The target is the 3-deoxy-D-manno-octulosonate 8-phosphate phosphatase KdsC from Deferribacterales.

Target sequence: MIKYIFLDVDGVLTDGAIIYSEKHGEIKNFHVRDGLGIKLAQKLGYELFILTGRDSKVTEFRCLELGIENIYQGLSDKVAEYEKIKSRYGFIDEDAAYIGDDINDIALLKKVGFSATVSDAPEYVKDVVDMVVPIEGGKGAVRYFIEEIIKRNGQWEKVLDIY

Starting nanobody, numbered sequentially along the chain: QVQLQESGGGLVQAGGSLRLSCAVSGSIFRFPRVGWYRQAPGKQREFVASIFPSGRTRYRDSVKGRFTISRDNAKNTVYLQMNSLKPEDTAVYYCNALKPATRETGGSVDYWGQGTQVTVSS

Predicted starting complex, target first:
């Protein structure tokens, strides 16, 4: 049963655009629907993790705002970090899900028990995942991914009781 | 580099309480993320509780409401107050500090204490 949900940031929670501001530095466009989905998963007892190769204060701010404290940035090897987390929490690959969008996600996408990518990901990423979310990165794709996990675990009725 | 020393383990009857301490040294600017993990014989290590630099806390479901993690920044010490102990809580308890990834490390760095035994008799 999936309990540990791992999220990429750029191209997944965002549309992958790099936007700079003179006053605020980097700007990222997150989606409100993903935010509610993340909050819902946490209320249902799922553990949420951020794995990203970039190091961004904007990402940290957004994650903390949503109650995600398991934030892993600046990673050169997402699989190595995932293995550390797996050992720390004592779960197996079949308990984990990951959504990523690019070449550097392929190794982890192949390893987790349930893998997904976004509709605007390259075909060679789509070819290795269990599910291609029919939504582009930054447009609510993570919300869809989370809802599908909840449904596959048979917990969707709990969602309707909460709201 | 971070060094961790656990203390406070021991033998206690079911329903009893223990307080574990984790003294953290080598922290320069900010108290790191610190967590408690446990391992029973023949089982994989499992998460128990953590306290983040923000002060937020997280708990394994089976200990929520019974265990409380806290931090004393003046003493550089993290505590795990364990109430209403059950035989299934018997394990070696490890303290862990986590330093964030840097460009140099490319991944987070774990620092582990040596562990302290908790035994809950029925």
């Amino acid at each position: 049963m999936i309990k540990y949900i791992f999220l990429d940031v750029d191209g997944v929670l965002t549309d992958g655009a790099i936007i700079y501001s003179e006053k605020h530095g980097e700007i990222k466009n997150f989606h409100v629907r993903d935010g509610l989905g993340i909050k819902l998963a946490q209320k249902l007892g799922y553990e949420l993790f951020i794995l990203t190769g970039r190091d961004s204060k904007v990402t940290e701010f957004r994650c903390l705002e949503l109650g995600i404290e398991n934030i892993y940035q600046g990673l050169s090897d997402k699989v190595a970090e995932y293995e550390k987390i797996k050992s720390r929490y004592g779960f197996i690959d079949e308990d984990a899900a990951y959504i990523g969008d690019d070449i550097n996600d392929i190794a982890l996408l192949k390893k987790v028990g349930f893998s997904a990518t976004v509709s605007d990901a390259p075909e060679y990423v789509k070819d290795v995942v269990d599910m291609v979310v029919p939504i582009e990165g930054g447009k609510g794709a993570v919300r869809y991914f989370i809802e599908e996990i909840i449904k596959r675990n048979g917990q969707w009725e709990k969602v309707l009781d909460i709201y | 580099q971070v060094q961790l020393q656990e203390s406070g383990g021991g033998l206690v009857q079911a329903g009893g309480s223990l307080r574990l301490s984790c003294a953290v040294s080598g922290s320069i600017f900010r108290f790191p993320r610190v967590g408690w993990y446990r391992q029973a014989p023949g089982k994989q290590r499992e998460f128990v509780a953590s306290i983040f630099p923000s002060g937020r806390t997280r708990y394994r479901d089976s200990v929520k409401g019974r265990f409380t993690i806290s931090r004393d920044n003046a003493k550089n010490t993290v505590y795990l107050q364990m109430n209403s102990l059950k035989p299934e809580d018997t394990a070696v308890y490890y303290c862990n500090a986590l330093k964030p990834a840097t460009r140099e490390t490319g991944g987070s760095v774990d620092y582990w204490g040596q562990g302290t035994q908790v035994t809950v008799s029925s």

All structures and binding outcomes here are computed, not measured.

## Mutant 1: D110S

With the starting nanobody as the reference, what does D110S in CDR3 do?

Prediction: Binding is greatly reduced. The binder's Asp110 forms a salt bridge with Arg88, on a target helix, and with serine the calculation finds no reliable way to seat the nanobody. Serine is shorter and uncharged, so the likely cause is the loss of a negative partner for that arginine. Asp110 stays.

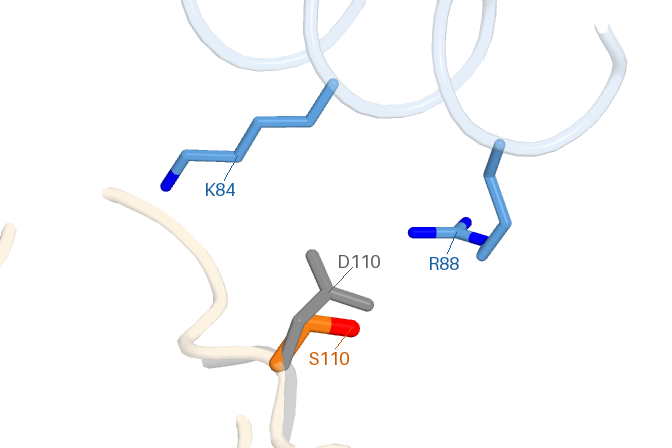
D110S near target Lys84 and Arg88, with the old side chain in gray, the new one in orange and target residues in blue. Each close-up shows one of several predicted models, with close polar atoms joined by dashes; the description keeps to bonds found in a majority of the models.

## Mutant 2: P32N

How does P32N in CDR1 fare?

Prediction: Binding is improved, and this mutant becomes the reference. Neither proline nor asparagine here keeps steady contact with the target, so the effect is probably indirect, perhaps through a freer CDR1 backbone. The binder's Tyr37 gains a hydrogen bond to the backbone of target Arg88, and its Ser54 gains a backbone hydrogen bond to target Glu69. Meanwhile, binder Arg33 gives up hydrogen bonds to target Asn70 and Tyr72, and binder Arg56 stops packing against Glu69.

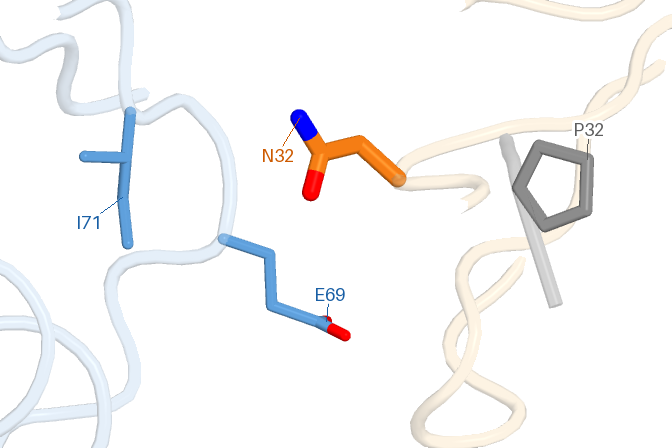
P32N near target Glu69 and Ile71, with the old binder laid onto the new pose.

## Mutant 3: A101P

What follows from A101P in CDR3?

Prediction: The mutation is expected to help, and it joins P32N in the reference. The binder's Ala101 only grazes target Gln73 and Leu75, whereas proline rests against these and Tyr72, where a target strand runs into a loop. Its compact, nonpolar ring probably fills the space better, and may also steady CDR3.

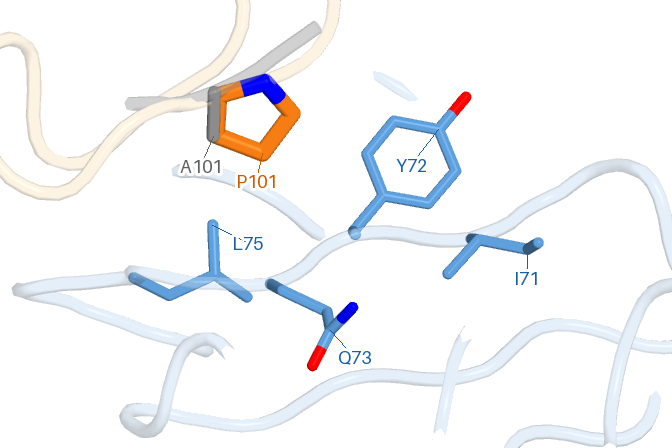
A101P beside target Tyr72, Gln73 and Leu75.

## Mutant 4: P53K, S54G, G106R

What happens when P53K and S54G in CDR2 are combined with G106R in CDR3?

Prediction: This mutant binds far worse and is set aside. The pose shifts. The binder's Lys53, like the proline before it, hardly reaches target Glu69, while Gly54 keeps the backbone hydrogen bond to Glu69 but lacks serine's side-chain bond. Binder Arg106 retains glycine's backbone pairing with target Ser76 and bonds to the backbone of Gly74, but loses the additional bond to Ser76. The binder's Arg103 also leaves target Asp55. No single mutation can be blamed.

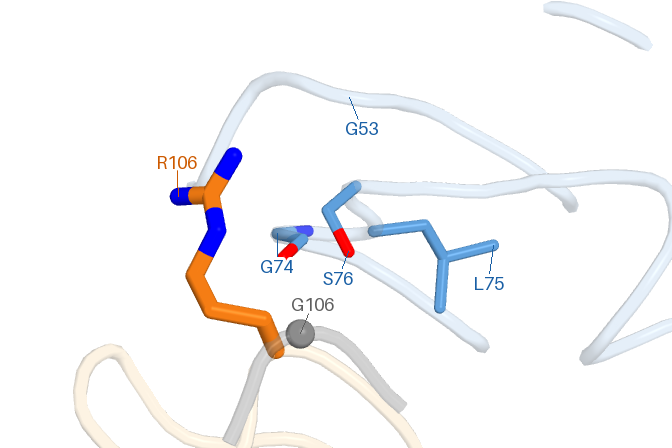
G106R beside target Gly74, Leu75 and Ser76.

## Mutant 5: G107S

Does G107S in CDR3 make a difference?

Prediction: Binding is essentially unchanged, so the reference keeps glycine. The binder's Gly107 sits at the fringe of target Leu75, Glu81 and Lys84, and serine adds a hydrogen bond to Lys84. Such a bond may gain little because it replaces bonds that both partners could make with water.

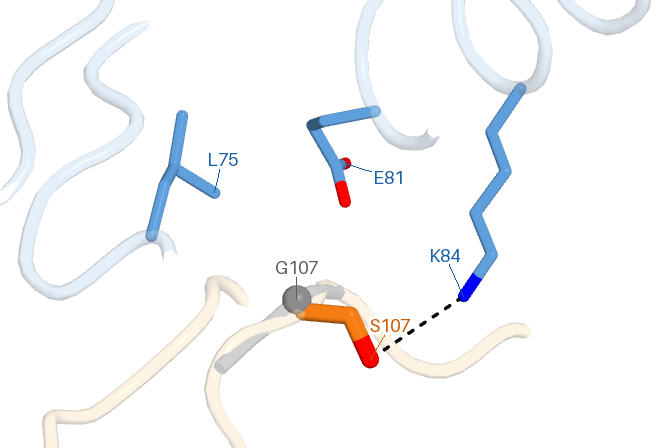
G107S near target Leu75, Glu81 and Lys84.

## Mutant 6: F52V, P101W, T102Y

How does F52V in CDR2 do together with P101W and T102Y in CDR3?

Prediction: The calculation strongly disfavors the combination, and none of it is kept. In the reference, binder Phe52 lies against target Glu69 and Asn70, Pro101 against target Tyr72, Gln73 and Leu75, and Thr102 just brushes target Gln73 and Gly74. The mutant has no dependable pose. Valine offers less packing surface and the new aromatic rings may crowd CDR3, but these effects cannot be separated.

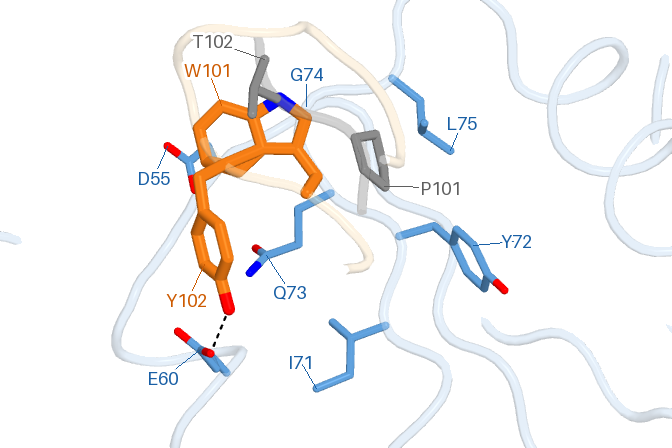
P101W and T102Y near target Tyr72, Gln73, Gly74 and Leu75.

## Mutant 7: G107L

What about a nonpolar side chain, with G107L?

Prediction: Binding stays about the same, and the reference stands. Where glycine makes only glancing contact, the binder's Leu107 packs against Ala80 and Glu81 of the target. Binder Asp110 gains a salt bridge with target Lys84, while binder Ser108 loses its backbone hydrogen bond to that lysine. There seems to be room here, with gains and losses roughly cancelling.

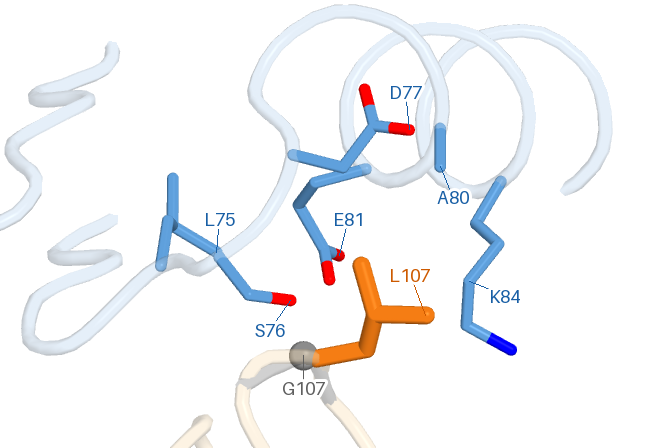
G107L near target Ala80, Glu81 and Lys84.

## Mutant 8: G106H

One position earlier, what does G106H do?

Prediction: It weakens binding and is not kept. The binder's Gly106 hydrogen-bonds through its backbone to target Ser76, including a direct backbone-to-backbone pairing. Histidine leans against Ser76 but loses that bonding. Glycine, having no side chain, probably lets the two loops meet at the distance and angle these bonds require.

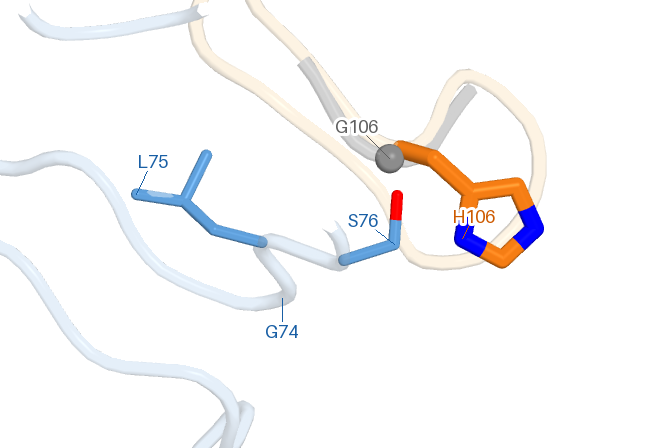
G106H beside target Gly74, Leu75 and Ser76.

## Mutant 9: G106N

And the smaller polar side chain of G106N?

Prediction: Binding is reduced, so glycine remains. The binder's Asn106 makes only faint contact with target Ser76 and Lys84, and glycine's hydrogen bonds to Ser76 are gone. Binder Arg103 also stops packing against target Asp55, which suggests that the disturbance spreads along CDR3.

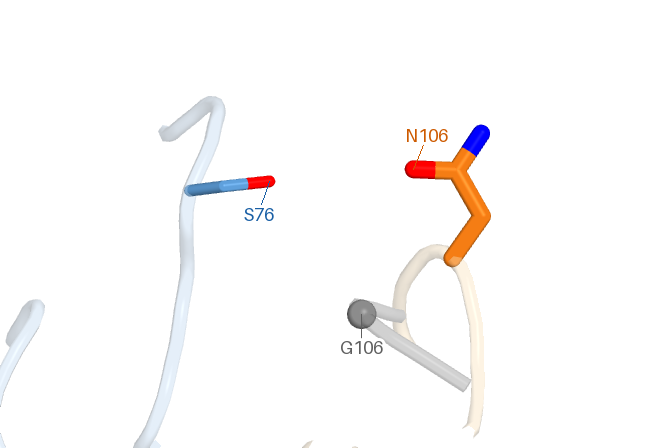
G106N near target Ser76, with the old binder laid onto the new pose.

## Mutant 10: G106M

How does the flexible, nonpolar side chain of G106M compare with the reference?

Prediction: It is expected to hurt a great deal and is dropped. The binder's Met106 holds no lasting contact with the target, so nothing replaces glycine's bonds to Ser76, and binder Arg103 again comes away from target Asp55. With histidine, asparagine and methionine all disfavored, this position appears to depend on backbone fit more than side-chain chemistry.

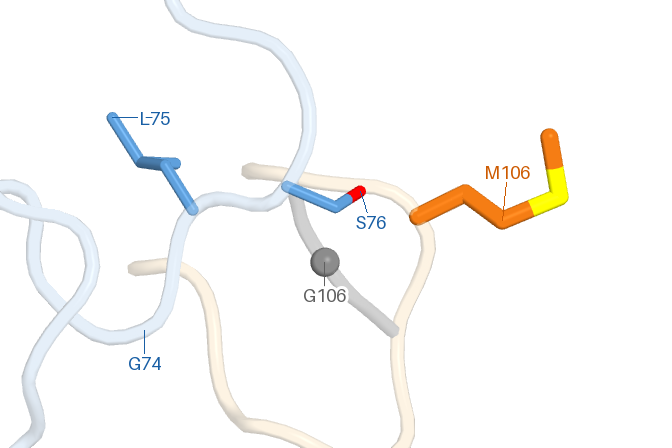
G106M near target Gly74, Leu75 and Ser76.

## Mutant 11: S54N, L98F, S108N

What comes of S54N in CDR2 with L98F and S108N in CDR3?

Prediction: Binding is much weaker, and the reference is retained. There, binder Ser54 hydrogen-bonds to target Glu69, and Leu98 packs against target Tyr72 and Arg88. Binder Ser108 touches Tyr72 and bonds to target Glu81 and Lys84 through its backbone, and to Glu81 and Arg88 through its hydroxyl. The mutant yields no trustworthy placement. Each replacement is larger, so crowding is plausible, though where it matters is unclear.

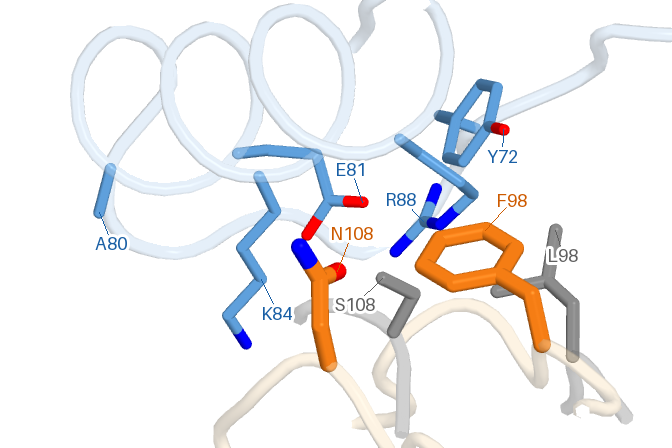
S108N and L98F near target Tyr72, Glu81, Lys84 and Arg88, with the mutant laid onto the reference pose.

## Mutant 12: L98E

What does a negative charge do in CDR3, with L98E?

Prediction: The mutant binds much worse, so leucine stays. Like leucine, the binder's Glu98 packs against target Tyr72 and Arg88, and it adds a hydrogen bond to the first and a salt bridge to the second. However, it also sits near the negative target Glu81. Repulsion and the cost of stripping water from a charge may outweigh the new bonds.

Elsewhere, the contact changes seen with P32N reverse, and binder Phe52 loses its packing against target Asn70.

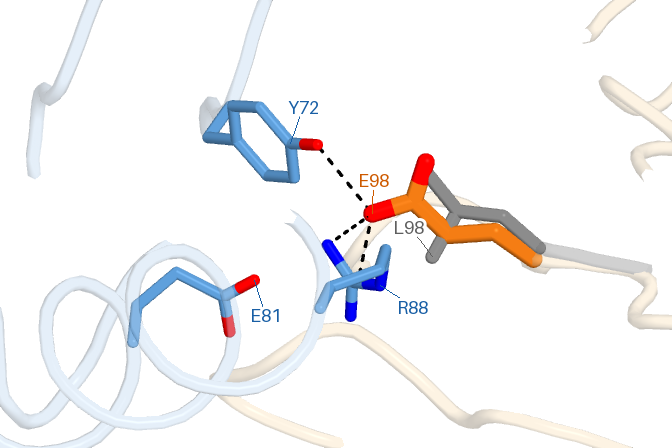
L98E among target Tyr72, Glu81 and Arg88.

## Mutant 13: G107N

Where does G107N leave the design?

Prediction: Binding is reduced, and the mutation is not adopted. In place of glycine's light contacts, the binder's Asn107 hydrogen-bonds to target Glu81 and the backbone of Asp77. The contacts do not explain the decline, and size alone is an unlikely cause because leucine is tolerated.

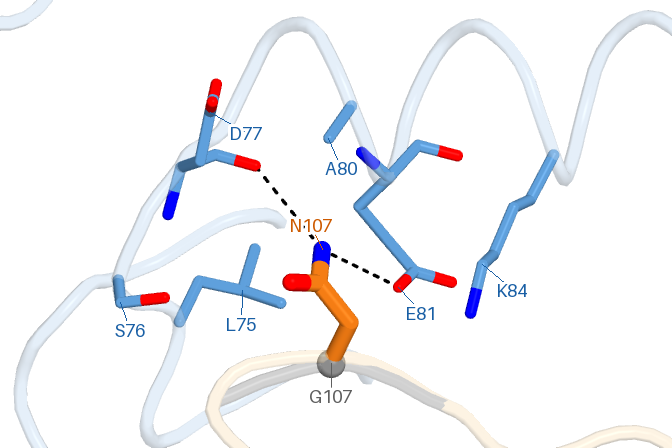
G107N near target Asp77, Glu81 and Lys84.

## Mutant 14: P101Y

What is the effect of P101Y on its own?

Prediction: It sharply weakens binding, and proline is kept. The binder's Pro101 nestles against target Tyr72, Gln73 and Leu75, but with tyrosine no convincing complex emerges. The aromatic ring may be too large for this spot, and any shaping of the loop by proline is lost too.

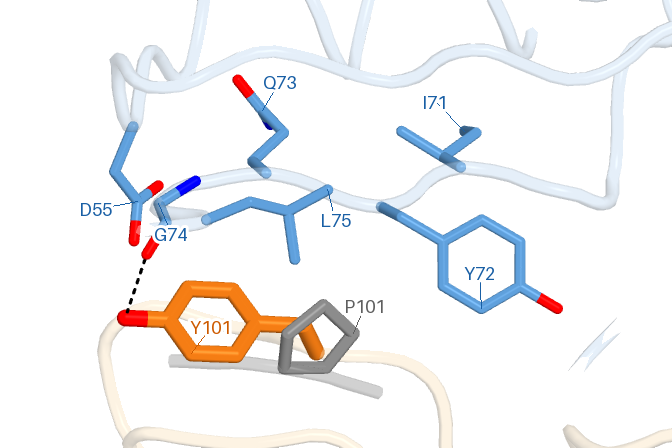
P101Y near target Tyr72, Gln73 and Leu75.

## Mutant 15: S108I

How does the interface respond to S108I?

Prediction: The mutation is heavily disfavored, so serine remains. The binder's Ser108 sits against target Tyr72 and hydrogen-bonds with Glu81, Lys84 and Arg88 on the target helix. With isoleucine, the nanobody has no well-defined pose. A branched, nonpolar side chain cannot replace the hydroxyl's bonds and may push the backbone away from its partners.

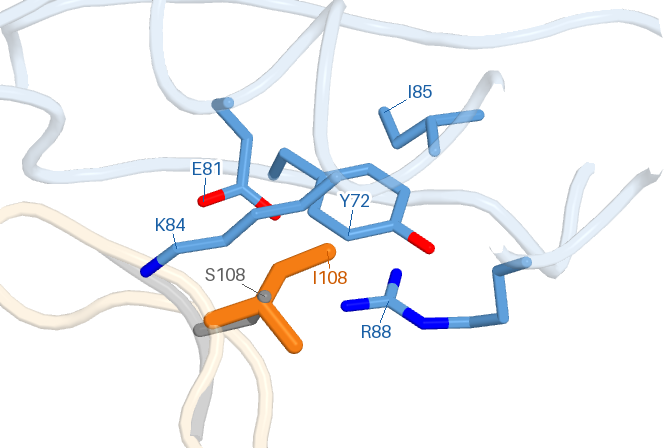
S108I near target Tyr72, Glu81, Lys84 and Arg88, with the mutant laid onto the reference pose.

## Mutant 16: S54T, T102S, S108G

What do S54T, T102S and S108G amount to together?

Prediction: Binding is greatly reduced, and all three are discarded. No reliable pose is found. The mutations alter binder Ser54, which bonds to target Glu69, trim Thr102, which skims target Gln73 and Gly74, and remove the Ser108 hydroxyl that bonds to target Glu81 and Arg88. Every mutant lacking Ser108 fares badly, which makes its loss a suspect, but this combination does not isolate it.

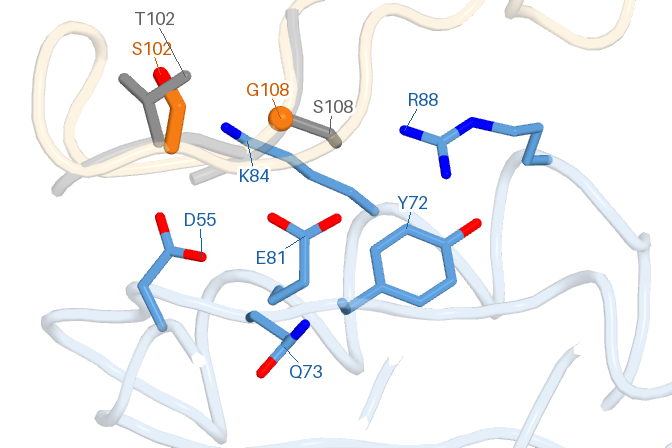
S108G and T102S near target Tyr72, Gln73, Glu81 and Arg88, with the mutant laid onto the reference pose.

## Mutant 17: P101F

What about P101F, an aromatic ring without tyrosine's hydroxyl?

Prediction: This mutant binds far worse than the reference, which stands. Proline's packing against target Tyr72, Gln73 and Leu75 gives way to an uncertain pose. Tyrosine's hydroxyl is therefore unlikely to be the problem. The site seems to prefer compact residues, with proline ahead of alanine.

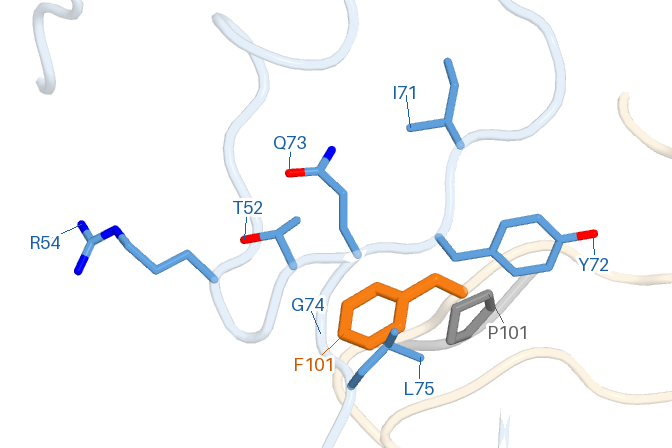
P101F near target Tyr72, Gln73 and Leu75, with the mutant laid onto the reference pose.

## Mutant 18: R30S, R33E, G107S

What happens when R30S and R33E in CDR1 accompany G107S?

Prediction: Binding is improved, and this mutant becomes the reference. Binder position 30 has no steady target contact before or after. The binder's Arg33 lies against target Arg88, putting positive charges together, whereas Glu33 only brushes target Asn70 and Tyr89. Binder Ser107, like glycine, stays at the edge of target Leu75, Glu81 and Lys84. Binder Tyr37 loses its bond to the Arg88 backbone, and Leu98 its packing against target Tyr72.

Since G107S alone is neutral, relief of charge repulsion is a plausible explanation, although neither CDR1 mutation is tested separately.

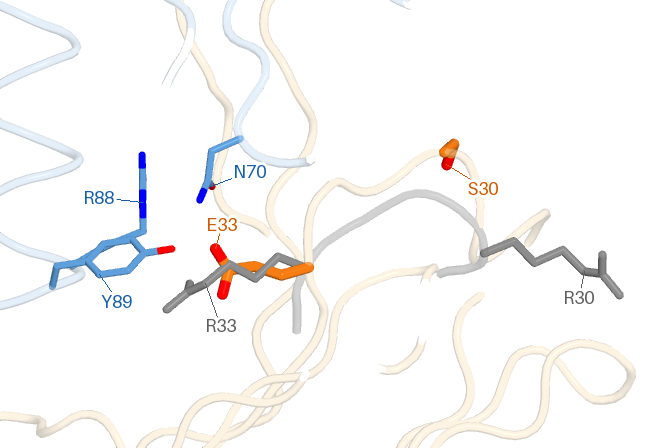
R33E and R30S, shown with target Asn70, Arg88 and Tyr89.

## What the target wants

The best design is mutant 18, which carries R30S, P32N, R33E, A101P and G107S and is predicted to bind far better than the starting nanobody.

Final sequence: QVQLQESGGGLVQAGGSLRLSCAVSGSIFSFNEVGWYRQAPGKQREFVASIFPSGRTRYRDSVKGRFTISRDNAKNTVYLQMNSLKPEDTAVYYCNALKPPTRETGSSVDYWGQGTQVTVSS

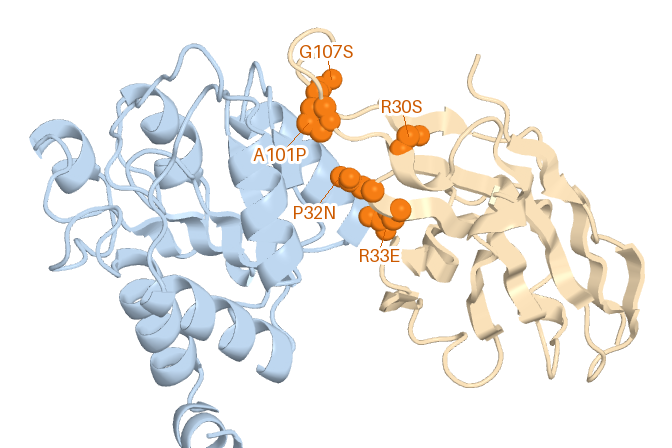
The final complex, with the target in pale blue, the binder in pale orange and side chains that differ from the start as orange spheres.

The predictions favor an interface carried largely by the binder's CDR3. They call for a negative Asp110 opposite target Arg88, a nonpolar Leu98 against that same arginine, and a compact Pro101 against target Tyr72, Gln73 and Leu75. They also favor Gly106 for backbone pairing with target Ser76, and a small, polar Ser108 bonding to target Glu81 and Lys84.

In CDR2, binder Phe52 and Ser54 hold the target loop around Glu69, while Arg56 pairs with target Glu47 and Arg58 rests on target Tyr89, though none is tested alone. In CDR1, the calculation prefers asparagine to proline at 32 and, less certainly, less positive charge near target Arg88.

The predictions advise against aromatic rings at binder position 101, replacing Gly106, nonpolar bulk at 108, glutamate at 98 and removing the charge at 110. Position 107 accepts serine or leucine, but asparagine is disfavored despite its new hydrogen bonds: added contacts alone do not ensure better predicted binding.